User: A serine in one of the target's loops sits where the antibody's two chains meet. The target is a DUF1893 domain-containing protein from Spirochaetota, and the binder is an Fv, numbered sequentially along each chain.

Target: MRPSLELFSDSLRVFSSAGKWLHPLFELEDFLAGSSLARDALSLRDRIVGKAAALLIARLGIRRVHAEILSEPGKEVLEAARVSLSWDQLVPVISCRTESDLAGIQDPQEAYALLRQRAGR

Starting binder: VH: EVQLVESGGGLVQPGGSLRLSCAASGFTFSDYAMHWVRQAPGKGLEWVAGILTKSGTKYYADSVKGRFTISADTSKNTAYLQMNSLRAEDTAVYYCARGDYEDDYIFEYWGQGTLVTVSS VL: DIQMTQSPSSLSASVGDRVTITCRASQDILDYLAWYQQKPGKAPKLLISWADGLQSGVPSRFSGSGSGTDFTLTISSLQPEDFATYYCQQHLTNPPTFGQGTKVEIK

How does that serine fit into the interface?

Model: All structures and binding effects here are computed predictions, not measurements. The serine is target S95, hydrogen-bonded by both CDR-H3 and CDR-L3. VH also reaches target R97 and S100, while VL covers target R47, I48, I69, Q89, V91 and V93. Each mutant is compared with the parent sequence, meaning the best design so far.

User: Would you expect VL Y32N to help this binder engage the target?

Model: No, it is predicted to hinder engagement. The CDR-L1 tyrosine rests against target I48, whereas asparagine makes no lasting contact. It is probably too short and polar to cover that hydrophobic side chain, so Y32 stays.

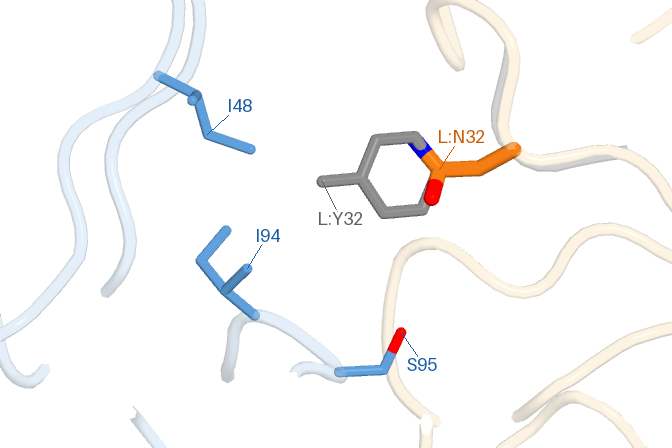
VL Y32N near target I48, I94 and S95, with the old side chain gray, the new one orange and target residues blue. The close-ups each come from a single predicted structure, whose polar contacts are dashed; only those that persist from model to model count as bonds in the text.

User: What's the verdict on VL N94I?

Model: Neutral, with predicted binding about the same. The CDR-L3 asparagine lies against target V93. Isoleucine touches both P92 and V93, and VH Y59 also meets V93, but the extra contact brings no clear benefit. The parent keeps N94.

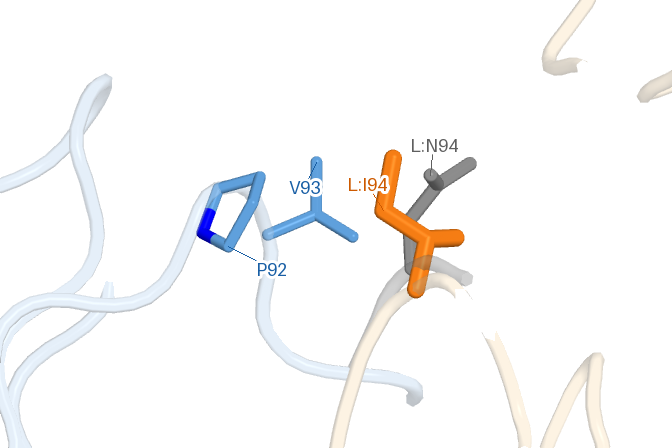
VL N94I beside target P92 and V93.

User: If we swap in VL L92F, does the binder hold onto the target any differently?

Model: Yes, its predicted hold is far weaker. This CDR-L3 leucine makes a backbone-to-backbone hydrogen bond with target S95. The mutant has no reliable modelled pose, so I can only infer that the ring is too bulky here. The leucine stays.

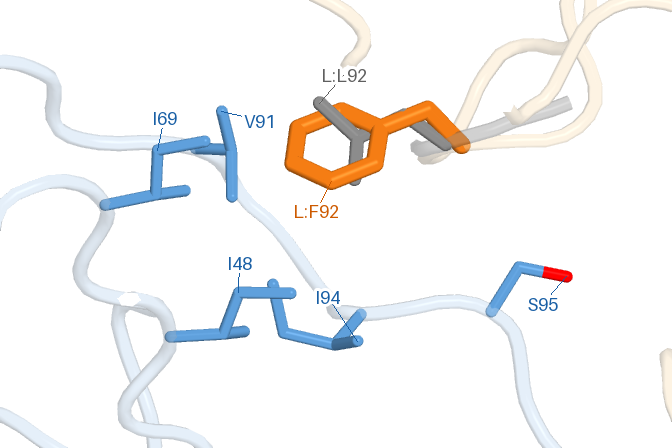
VL L92F among target I48, I69, V91, I94 and S95.

User: Is binding lost with VH D103N?

Model: No, predicted binding improves. The CDR-H3 aspartate sits against target S95 and hydrogen-bonds to it. Asparagine does both and adds a bond to the serine's backbone, plausibly because an amide can donate hydrogen bonds where a carboxylate only accepts. This mutant becomes the parent sequence.

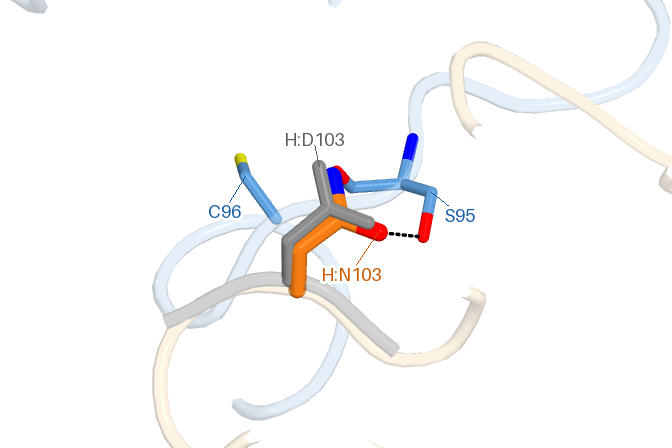
VH D103N next to target S95 and C96.

User: Give me a call on VH L52Y/D104N: keep, cut, or indifferent?

Model: Keep; modelled binding improves. In CDR-H2, tyrosine lies against target S100 as leucine does. In CDR-H3, asparagine retains the aspartate's hydrogen bond to S100 and engages the S95 backbone through both its own backbone and its side chain.

The bonds around target S95 rearrange: the backbones of VL H91 and L92 gain bonds, while VH N103 loses its bond to the serine's backbone and VH Y105 loses its backbone bond. Neither replacement can take the credit alone, and both enter the parent sequence.

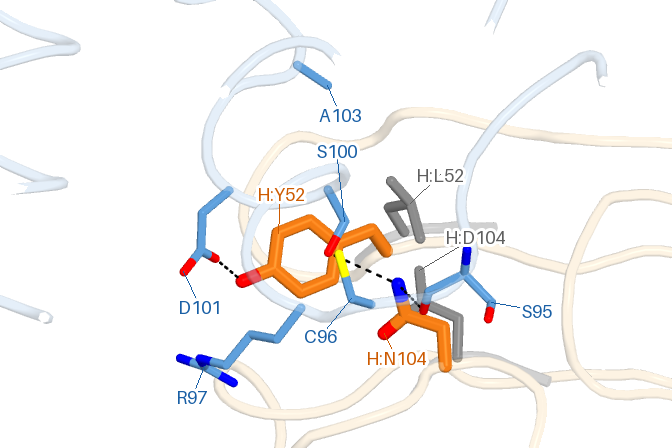
VH L52Y/D104N with target S95, C96, R97, S100, D101 and A103.

User: Identify the impact of VH N104D with VL L30M on binding strength.

Model: Predicted strength drops sharply, and the pose shifts. Aspartate still touches target S95 but lacks the asparagine's backbone-to-backbone bond there and its bond to S100. In CDR-L1, methionine meets target E68 instead of the R47, I48 and I69 that leucine covers. VH D31 also leaves target R97, and VH Y52 leaves S100.

Earlier parents accommodate D104, which casts suspicion on the methionine, but the pair cannot be separated. Both are dropped.

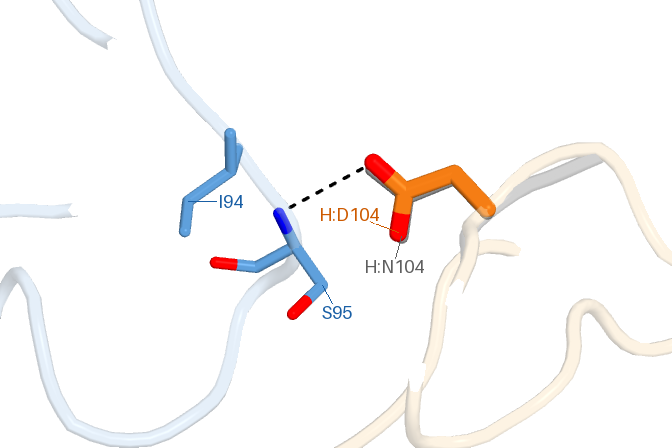
VH N104D near target I94 and S95, with the old binder laid onto the new pose.

User: Would you expect VH Y105I to help engagement?

Model: No, it should hinder it severely, according to the prediction. Both side chains touch target S95, but their CDR-H3 neighbours behave differently. With isoleucine, VH N103 moves from S95 to target C96 and R97, and VH N104 loses its backbone-to-backbone bond with S95. The tyrosine may brace the loop, and it stays.

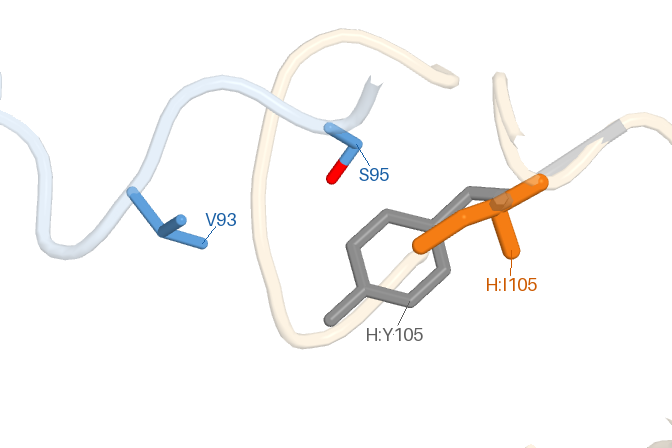
VH Y105I beside target V93 and S95.

User: What's the verdict on VL P96A?

Model: Favourable: computed binding improves. Neither proline nor alanine at this CDR-L3 position makes a lasting target contact, although VH Y52 now reaches target A103. Removing the proline ring might let the loops settle differently, but the contacts don't establish a cause. A96 joins the parent sequence.

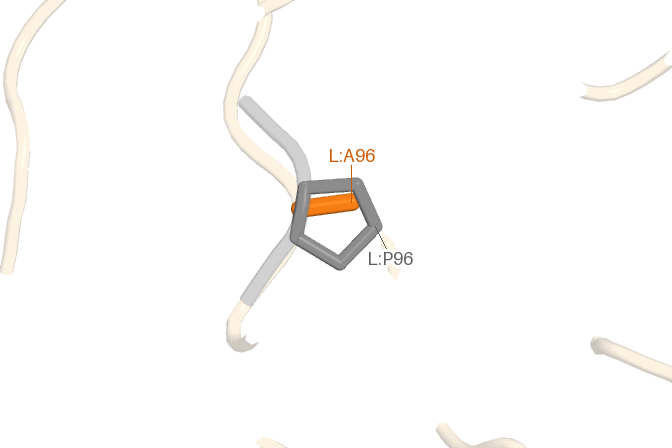
VL P96A, with no target residue close enough to be drawn.

User: If we swap in VH Y101S, does the hold change?

Model: Yes, the binder is predicted to lose much of its hold. This CDR-H3 tyrosine lies along target R97 and hydrogen-bonds to it through both backbone and side chain. Serine only grazes R97, and VL L30 loses contact with target I48. A small hydroxyl side chain apparently cannot stand in for the ring, so Y101 remains.

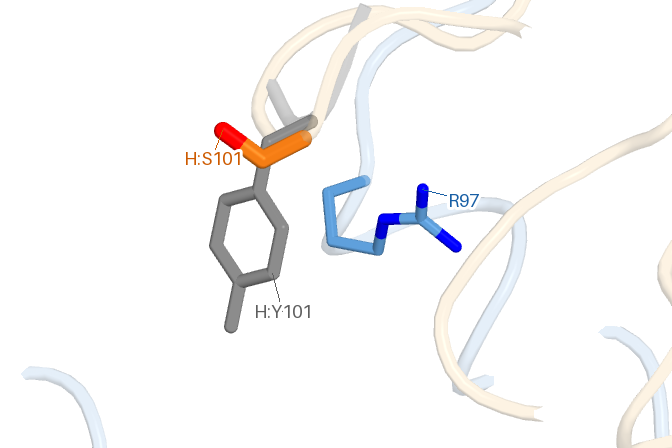
VH Y101S next to target R97.

User: Is binding lost with VL T93N?

Model: Yes, predicted binding declines steeply. The CDR-L3 threonine nestles against target V91 and hydrogen-bonds to the V93 backbone, while the mutant yields no trustworthy pose. Threonine's adjacent methyl and hydroxyl probably serve both roles in a way asparagine cannot. The parent is unchanged.

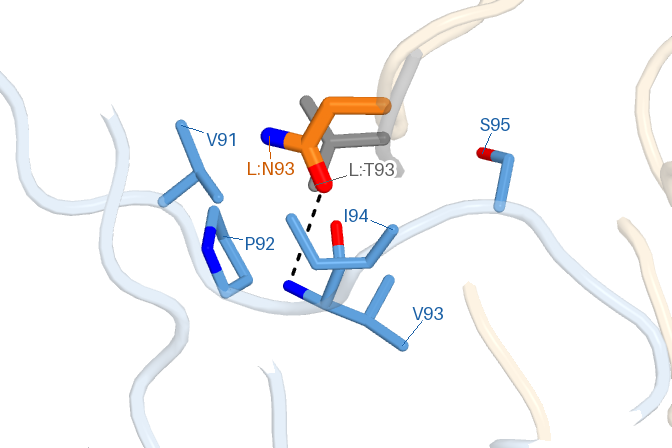
VL T93N along target V91, P92, V93, I94 and S95.

User: Keep, cut, or indifferent on VH Y52W?

Model: Cut; modelled binding is far worse. Tyrosine spans S100 and A103 on the target helix. Tryptophan touches and hydrogen-bonds to S100 but misses A103. VH N104 and VL H91 also lose bonds to target S95, though VH N103 gains one. The larger ring seems to disturb the fit around that serine.

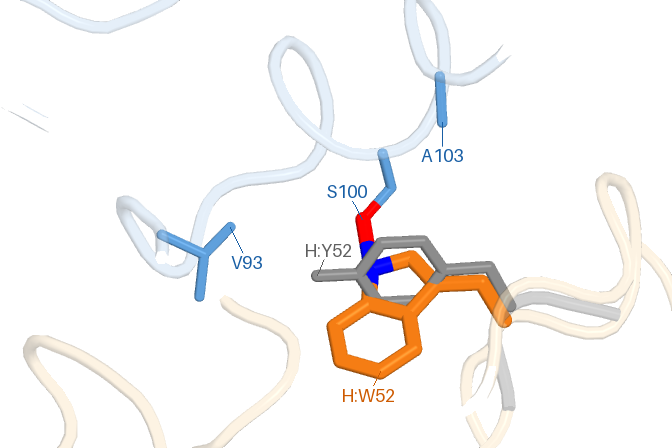
VH Y52W with target V93, S100 and A103.

User: Identify the impact of VH N103I on binding strength.

Model: Predicted strength decreases greatly. Asparagine touches and hydrogen-bonds to target S95, and with isoleucine no dependable pose emerges. Aspartate and asparagine can both make that bond, so the position likely needs a polar side chain. N103 stays.

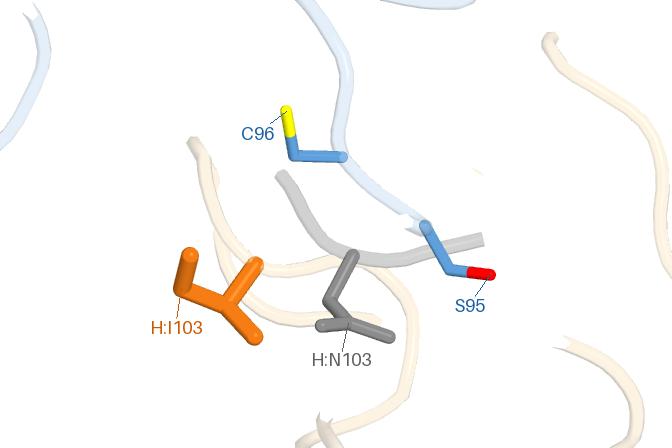
VH N103I near target S95 and C96.

User: Would you expect VH Y101W with VL N94Y to help?

Model: No, the prediction is much poorer engagement. Tryptophan still lies against target R97 but loses the hydrogen bonds that VH Y101 makes. VL Y94 rests on target P92, where the asparagine only brushes P92 and V93. VH Y52 also loses target A103, and the CDR-H3 bonds to S95 reshuffle. The missing R97 bonds may matter, but either replacement could be responsible, and neither is kept.

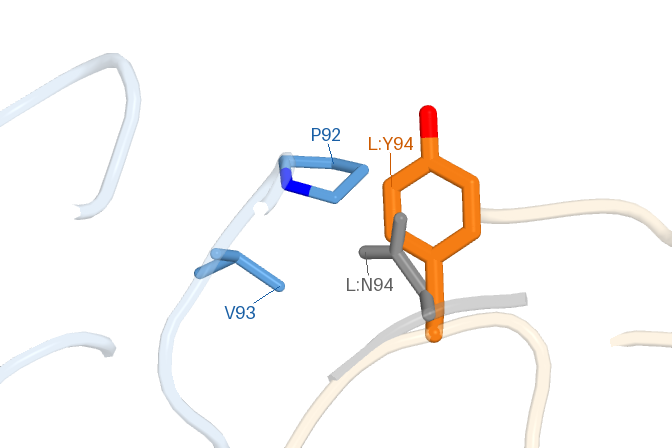
VL N94Y beside target P92 and V93.

User: What's the verdict on VL L92R/T93N?

Model: Unfavourable, with far weaker predicted binding. In the parent, the L92 backbone bonds to target S95, and T93 engages target V91 and V93. The mutant cannot be placed with any certainty. T93N does similar damage alone, so this says little about the arginine. Both are discarded.

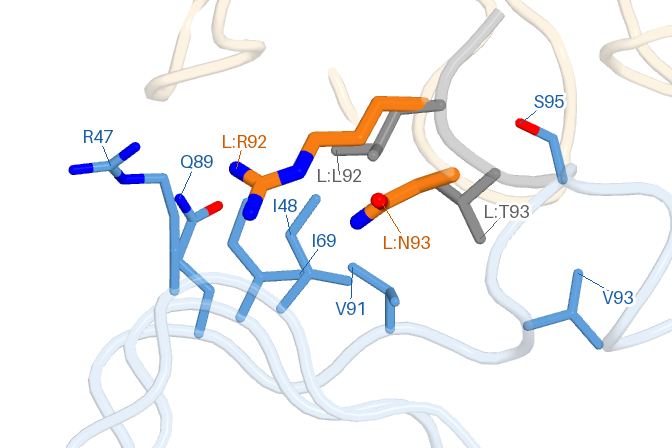
VL L92R/T93N laid onto the earlier design's pose, with target R47, I48, I69, Q89, V91, V93 and S95.

User: If we swap in VL Y32F, does the binder hold on any differently?

Model: Not really; the modelled hold is about the same. Phenylalanine covers target I48 just as tyrosine does. Together with Y32N, this suggests that the ring matters and the hydroxyl is dispensable. The parent retains Y32.

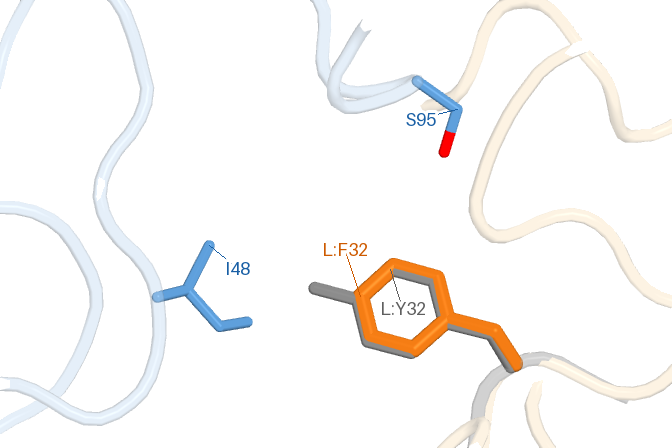
VL Y32F near target I48 and S95.

User: Is binding lost with VL L92V?

Model: Yes, predicted binding declines, though less drastically than with L92F. Valine preserves leucine's backbone bonds to target S95, so those contacts don't explain the drop. Leucine may simply fill the space best, with valine too short and phenylalanine too bulky. L92 stays.

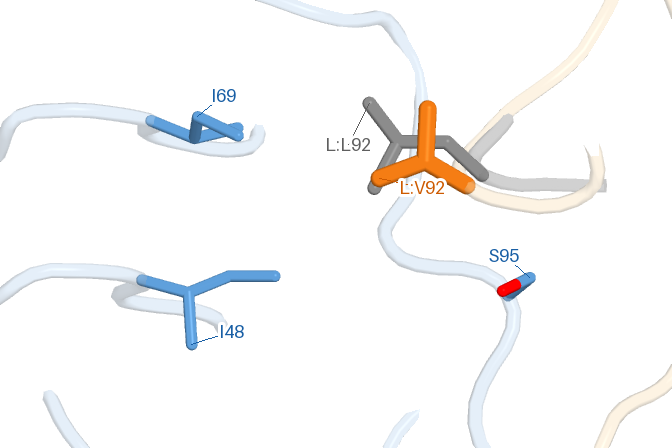
VL L92V with target I48, I69 and S95.

User: Which design is best overall, and what does this target want from a binder?

Model: The best carries VH L52Y/D103N/D104N and VL P96A. It is predicted to bind far better than the start, with a confidently modelled interface.

Final binder: VH: EVQLVESGGGLVQPGGSLRLSCAASGFTFSDYAMHWVRQAPGKGLEWVAGIYTKSGTKYYADSVKGRFTISADTSKNTAYLQMNSLRAEDTAVYYCARGDYENNYIFEYWGQGTLVTVSS VL: DIQMTQSPSSLSASVGDRVTITCRASQDILDYLAWYQQKPGKAPKLLISWADGLQSGVPSRFSGSGSGTDFTLTISSLQPEDFATYYCQQHLTNPATFGQGTKVEIK

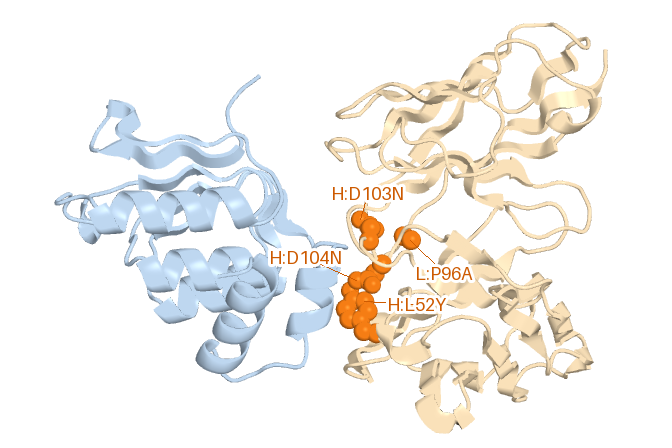
The final complex, with the target pale blue, the binder pale orange and side chains that differ from the start as orange spheres.

The predictions favor a hydrogen-bond network around target S95, supplied by VH N103 and N104 and the backbones of VL H91 and L92, with VH Y105 alongside. The amide at VH 103 is favored in its own right, while N104 gains only in company with Y52. On the target helix, they favor tyrosine at VH 101 for R97 and at VH 52 for S100 and A103.

In VL, they favor an aromatic ring at 32 against target I48, leucine at 92, and threonine at 93 for target V91 and V93. VL L30 covers target R47, I48 and I69, though its role is never tested alone. Alanine is preferred to proline at VL 96, and VL 94 accepts asparagine or isoleucine.

They argue against isoleucine at VH 103 or 105, serine at VH 101, tryptophan at VH 52, asparagine at VL 32 or 93, and phenylalanine or valine at VL 92. The largest predicted losses mostly accompany a disturbed fit at target S95 and R97, or the loss of any reliable pose.